Q: The target is a virion structural protein from Candidatus Scalindua sp., or possibly one domain of it: MADKVQYAMSITPIEELTSSEDSSVHDILSPVTGKSLGGNNELDLTGLIDGSLGYNNGTVAYLSVTSGGVPLNADATDRRLIIIKNTGFLYSDATTLGAVTTENFTVTVGAKVIAELGPGDVVVLPNAAGGAVDLECNEFTLTSDSSAIACEFLAVTL

The starting binder is a nanobody: QVQLQESGGGSVQPGGSLTLSCAASGYTGSIYFSGWFRQAPGKENEGVAAINTTSGYTTYADSVKGRFTISRDNAKDTVYLRMNSLKPEDTAIYYCASYISDDNGYNWDQYWGQGTQVTVSS

Structure prediction before any mutation:
Amino acid sequence: MADKVQYAMSITPIEELTSSEDSSVHDILSPVTGKSLGGNNELDLTGLIDGSLGYNNGTVAYLSVTSGGVPLNADATDRRLIIIKNTGFLYSDATTLGAVTTENFTVTVGAKVIAELGPGDVVVLPNAAGGAVDLECNEFTLTSDSSAIACEFLAVTL
Amino acid sequence: QVQLQESGGGSVQPGGSLTLSCAASGYTGSIYFSGWFRQAPGKENEGVAAINTTSGYTTYADSVKGRFTISRDNAKDTVYLRMNSLKPEDTAIYYCASYISDDNGYNWDQYWGQGTQVTVSS
């Protein structure tokens, strides 16, 4: 039996169409059809518990992302997938969310800021097998503006 | 037993400078990330500055950008916080924190110093 990670994204662009000739305009929501910008994939793992960070036998461990910066993880293993989420809540403890927040945090890899995540935002970083790119948790720095934000993450290898 | 020892705190007039030091000892494995936090009377802990020792990246709270500089001397296992242009609102107990993994990478924990007082009188 092999453990797995499944992930999917659903992306629907919607254009609001308005008539400039009608003073009582009702906007028409027009989803872009015929495109599939979403995707899905499945990674077969030898062991989710042994090969993953941010997941510990079904237990969530929130990371406190503070001003001044915090690490993602010490691990230098090349990962196949890293997912980082701003929960939209302040950090309380490793298993408990605090109050709702509107604050963002940045995700930096090496010396480059690659994303700024608002509440509920997720960055998904796949790293296909056989690629020339190393994706390592110890290169990541997460920095909030002022508050301690609760972060979820998952880092997977095979 | 892991020990983080801060030094360099004290009293200074507004516009003055101080350099804090944090020496780490008694650990196995490696320090992969270090930072400074502060707690003013009646306030929550605030992250001040950090250095990712793997990448060398430094980051700062907005309130101290341009005034404070974090650095690390790997040979001495010491992290520094140089604080310039100090203001009364910088008055706080400053704590260093280090994130340390063991030799096999299984245990990761955050360790704290005892704290050092910085007072900027106006």

How does it sit on the target?

A: Every structure and binding effect discussed here is computed, not measured. Numbering runs sequentially along each chain, without an antibody scheme.

The nanobody covers a target loop from T66 to A74, using Y32 and F33 in CDR1, A50 in CDR2, Y99 and W108 in CDR3, and framework residues F37 and G47. CDR2 also reaches the target strands carrying T108, T141 and T143. This design is the baseline until a mutant beats it.

Q: What happens with the binder swaps F33L, T59V and Y99S?

A: The mutant underperforms badly in silico, with no reliable pose. In the baseline, F33 and Y99 both rest against target P71, while T59 hydrogen-bonds to target T143. The swaps remove both rings and the threonine hydroxyl, and any of those losses could matter.

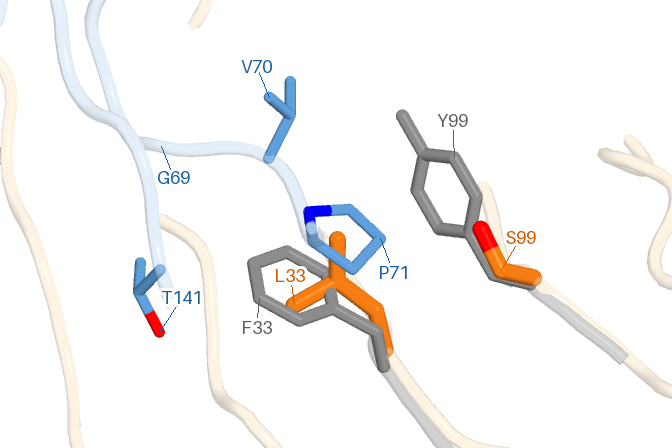
F33L and Y99S overlaid on the baseline pose near target P71 and T141, with old side chains gray, new ones orange and target residues blue. Throughout, dashed lines are the polar contacts of just the one model drawn; some don't hold up in repeat predictions, and the text doesn't count them.

Q: What about Y32V with T54S?

A: That pair is predicted to be very damaging and gives no trustworthy placement. Binder Y32 ordinarily covers target P71, N73 and A74, and binder T54 meets target N138. Both side chains shrink, which may leave those surfaces poorly covered.

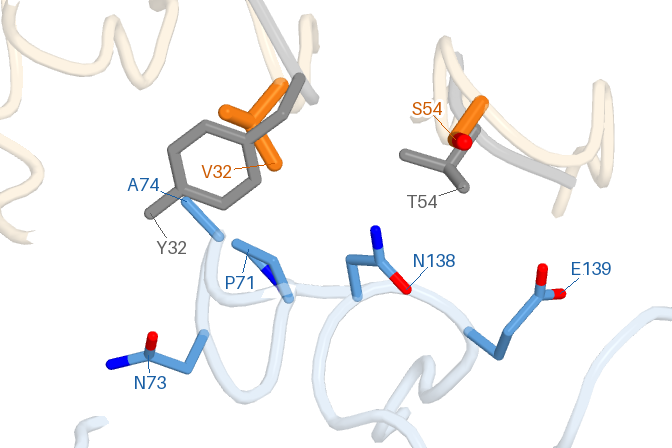
Y32V and T54S overlaid on the baseline pose near target P71, N73, A74 and N138.

Q: And Y32F with T54K?

A: This mutant outperforms in silico and becomes the baseline. F32 keeps tyrosine's contacts with target P71, N73 and A74, so the hydroxyl seems dispensable. K54 still meets target N138, and adds packing against target E139 and a salt bridge to target E136. A positive charge beside that acidic patch plausibly explains the gain, though neither swap is isolated.

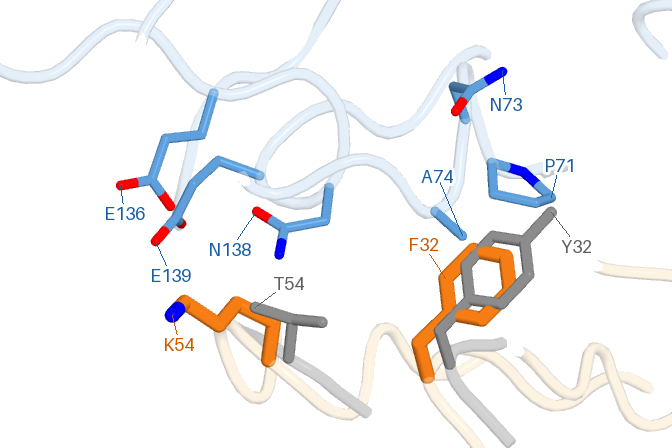
Y32F and T54K with target P71, N73, A74, E136, N138 and E139.

Q: How do T59Q and G105Y fare?

A: They underperform by a wide margin in silico, and the pose is uncertain. Glutamine may be too long to preserve T59's hydrogen bond to target T143. Tyrosine also adds considerable bulk in CDR3, where G105 only grazes target A74 and D75.

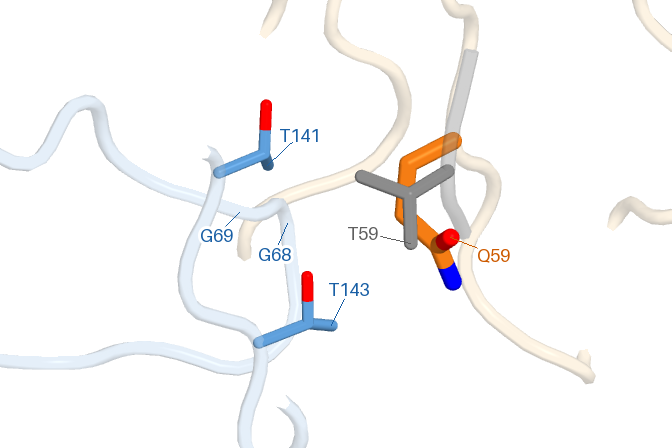
T59Q with target G68, G69, T141 and T143.

Q: What do F33I, S55N and Y57L do?

A: They are predicted to be severely damaging, leaving no dependable pose. In the baseline, F33 lies against target G69, V70, P71 and T141, S55 against target G110, and Y57 against target T108, A111 and T141. Branched aliphatic side chains may substitute poorly for those flat rings.

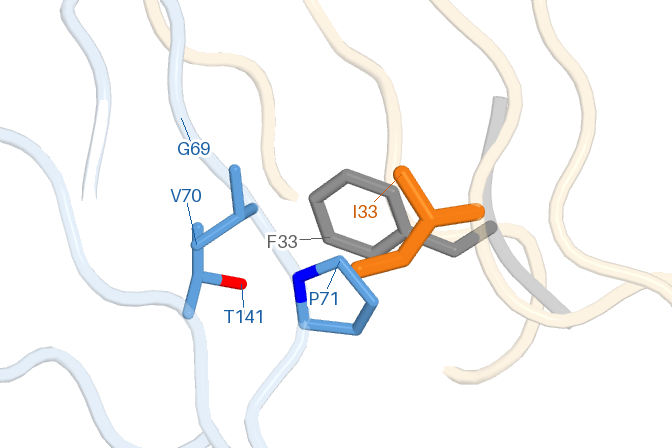
F33I overlaid on the baseline pose near target G69, V70, P71 and T141.

Q: How about F33H with Y57K?

A: In silico, the mutant greatly underperforms and cannot be placed reliably. Histidine offers target V70 and P71 a smaller, more polar ring, while lysine brings a flexible, charged chain to target T108 and A111. Both could weaken nonpolar packing.

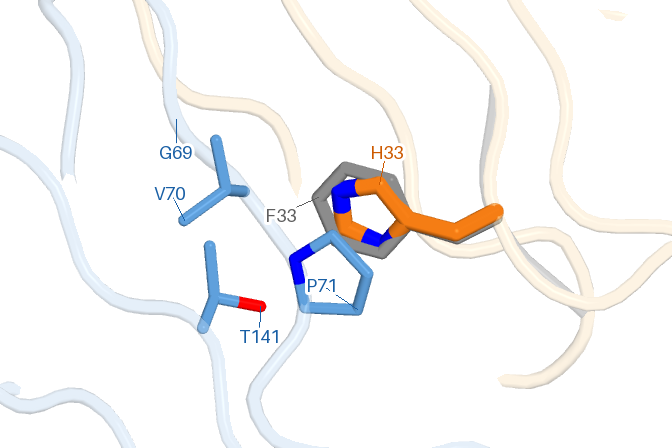
F33H overlaid on the baseline pose near target V70, P71 and T141.

Q: And F33M, Y57E and G105D together?

A: The combination is predicted to be highly damaging, with its geometry unresolved. Methionine stays hydrophobic but lacks the ring that meets target P71, and glutamate puts charge where tyrosine covers target A111. Binder D105 might also repel target D75.

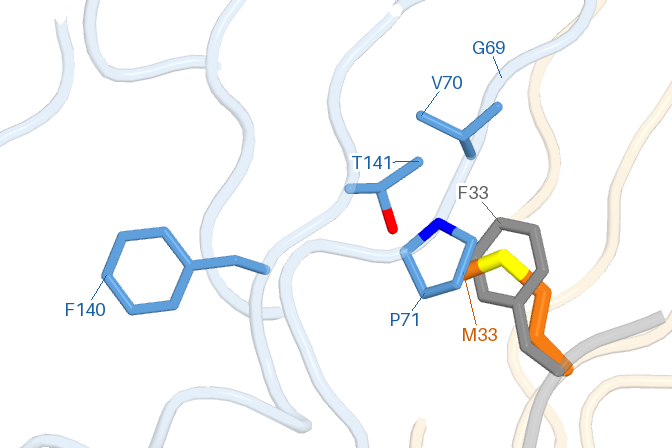
F33M overlaid on the baseline pose near target V70, P71, F140 and T141.

Q: What comes of S34M, N104S and W108Y?

A: These swaps are predicted to be advantageous, and all enter the baseline. W108 packs against target A74, whereas the smaller Y108 meets both N73 and A74. Binder Y106 also gains contact with target D75. A better-seated CDR3 is a reasonable inference. Binder positions 34 and 104 make no consistent target contact before or after, but could contribute indirectly.

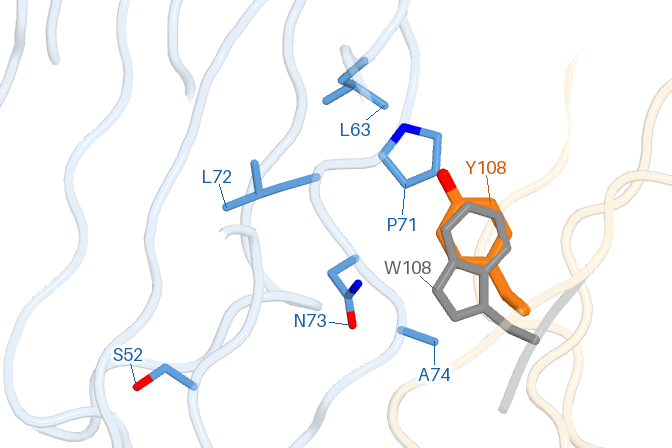
W108Y with target L63, P71, L72, N73 and A74.

Q: What about Y57W and Y99H?

A: They underperform sharply in silico, yielding no convincing pose. Tryptophan may crowd the place Y57 occupies against target T108, A111 and T141, and histidine may cover target P71 less well than Y99. Keeping both positions aromatic is apparently not enough.

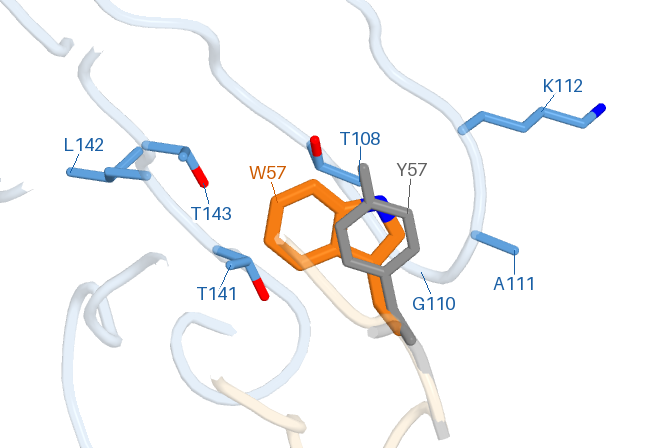
Y57W overlaid on the baseline pose near target T108, A111 and T141.

Q: How does the mutant with F32G, G105S and N107P do?

A: It is predicted to be very damaging, and its placement is unclear. Glycine removes the ring covering target P71, N73 and A74. Binder G105 and N107 only brush the target, but losing a glycine and adding a proline could reshape CDR3.

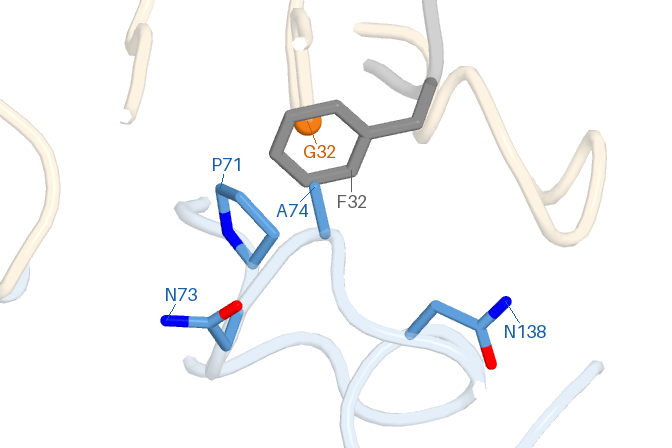
F32G with target P71, N73, A74 and N138.

Q: And T53I with Y106H?

A: The pair outperforms in silico and is carried into the baseline. Y106 rests against target D75 and makes a backbone hydrogen bond to target N73. H106 instead hydrogen-bonds to target D75, whose carboxylate suits a histidine donor. Neither residue at binder position 53 steadily touches the target, though that swap may share the credit.

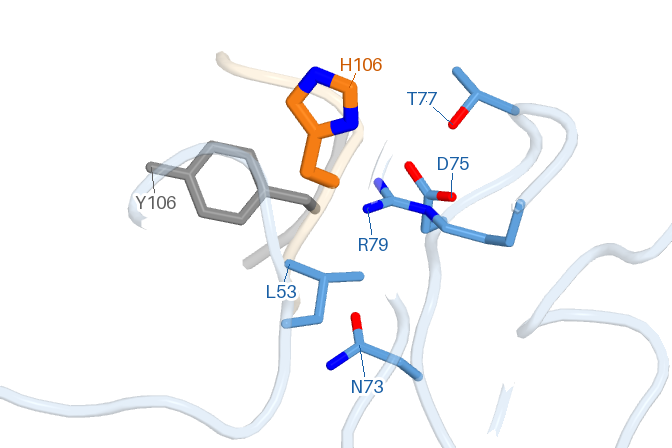
Y106H with target L53, N73, D75, T77 and R79.

Q: What do S101V and G105L give?

A: The mutant underperforms in silico. V101 skims target A74 just as serine does, while L105 loses glycine's light contact with target A74, D75 and A76. The added hydrophobic bulk buys no packing, although such small contact changes do not fully explain the decline.

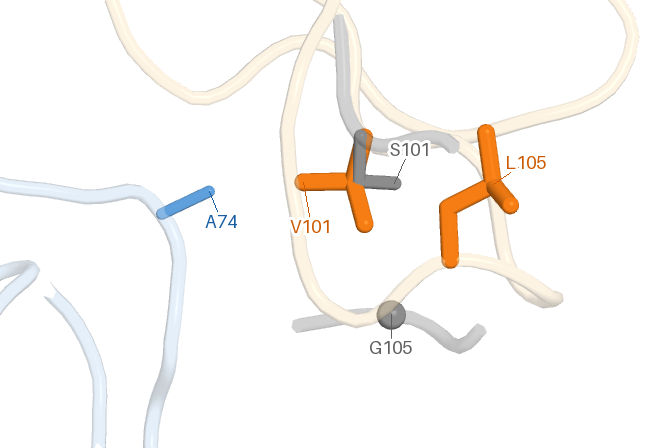
G105L and S101V near target A74, with the old binder overlaid on the new pose.

Q: What happens with F33K and N107D?

A: They are predicted to be severely damaging, and no credible pose emerges. Lysine brings charge to the largely nonpolar site at target V70 and P71. In the current baseline, N107 hydrogen-bonds to target N73, and aspartate could disturb that bond because its side chain lacks asparagine's donor group.

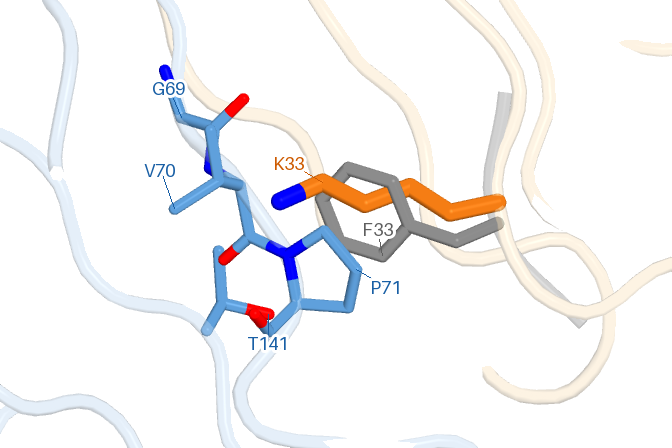
F33K overlaid on the baseline pose near target G69, V70, P71 and T141.

Q: How about S55R, S101D and N107S?

A: This mutant underperforms in silico. R55 trades serine's contact with target G110 for a salt bridge to target E139. D101 packs more closely against target A74, and binder Y57 and T59 gain contacts too.

However, binder K54 loses its salt bridge to target E136 and its packing against N138, binder N52 loses its hydrogen bond to target T141, and S107 keeps only a faint touch on target N73. The new salt bridge seems not to repay those losses.

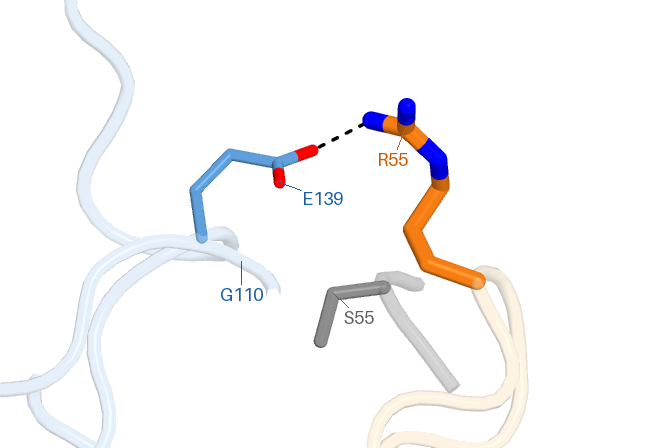
S55R with target G110 and E139.

Q: And K54Q, Y99W and H106N?

A: Together they are predicted to be highly damaging, with no reliable geometry. Neutral glutamine cannot keep the salt bridge to target E136, tryptophan enlarges the ring against target P71, and asparagine may not reach target D75 as histidine does.

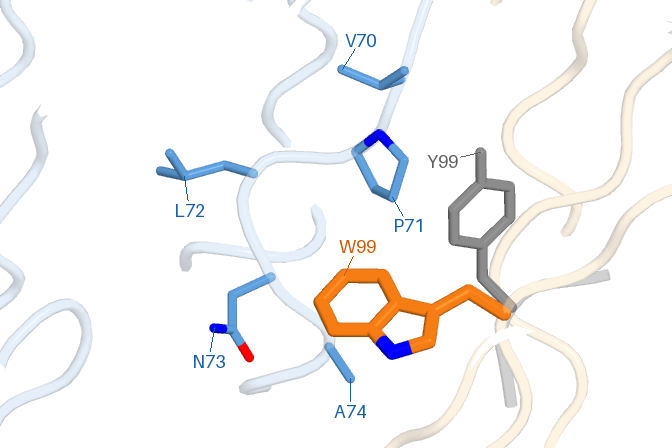
Y99W overlaid on the baseline pose near target V70, P71 and L72.

Q: What about S101T with Y108L?

A: The mutant underperforms heavily in silico. T101, like serine, only grazes target A74. L108 replaces tyrosine's packing against target N73 and A74 with glancing contacts from P71 to A74, and binder T59 loses its hydrogen bond to target T143. The missing ring is the likelier cause.

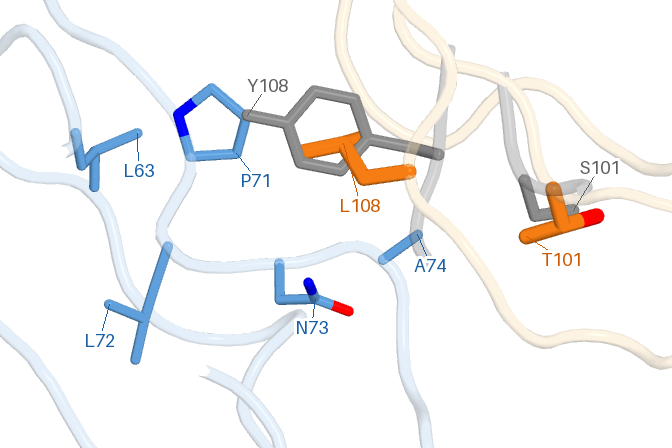
Y108L and S101T with target P71, L72, N73 and A74.

Q: How do F33Y and H106Y fare?

A: They are predicted to be very damaging, leaving the pose in doubt. Y106 reverses the swap that brings the hydrogen bond to target D75, but earlier baselines dock with that tyrosine. Suspicion therefore falls more on Y33, whose added hydroxyl may not fit between the target's loop and T141.

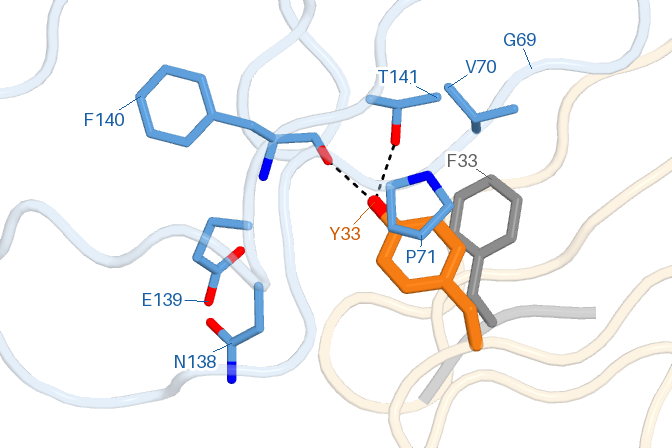
F33Y with target V70, P71, F140 and T141.

Q: And Y99P with Y108D?

A: In silico, the pair underperforms by a large margin. P99 still packs against target P71, but D108 gives up tyrosine's hold on target N73 and A74. Binder H106 also loses its bond to target D75. CDR3 appears to loosen, and a new contact between binder F32 and target N138 does not compensate.

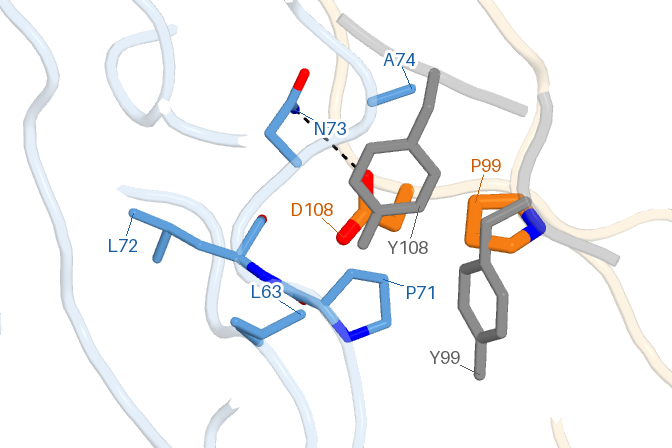
Y108D and Y99P near target P71, N73 and A74, with the old binder overlaid on the new pose.

Q: Which design is best overall?

A: The baseline carrying Y32F, S34M, T53I, T54K, N104S, Y106H and W108Y far outperforms the starting design in silico, and its interface is predicted with confidence.

Its sequence is: QVQLQESGGGSVQPGGSLTLSCAASGYTGSIFFMGWFRQAPGKENEGVAAINIKSGYTTYADSVKGRFTISRDNAKDTVYLRMNSLKPEDTAIYYCASYISDDSGHNYDQYWGQGTQVTVSS

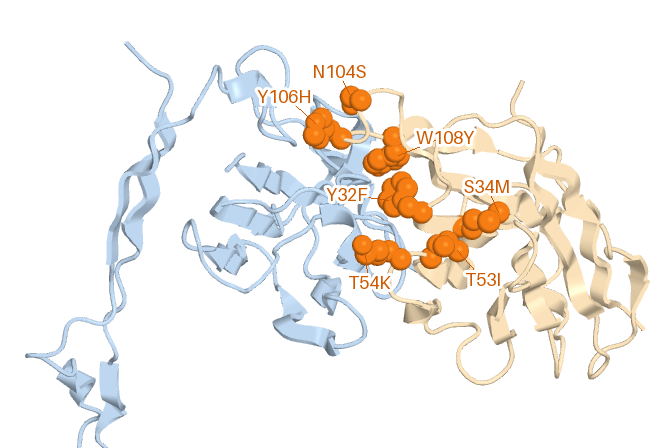
The whole final complex, with the target pale blue, the binder pale orange and side chains that differ from the start as orange spheres.

Q: What does this target want from a binder?

A: The predictions favor aromatic packing along the target loop from G69 to A74, supplied by binder F32, F33, Y99 and Y108, with binder Y57 covering target T108, A111 and T141. Shape seems important, since every mutant replacing F33, Y57 or Y99 fares much worse, even with another ring. Swaps always come in groups, however, so each position's role is an inference.

Around that core, they favor matched polar partners: binder K54 for target E136, binder H106 for target D75, binder N107 for target N73, and binder N52 and T59 for target T141 and T143. Backbone hydrogen bonds from binder G47 and A50 to target S67 and G68 also persist.

They disfavor replacing the core rings with aliphatic or charged side chains, enlarging binder G105, and adding a salt bridge at the expense of established polar contacts.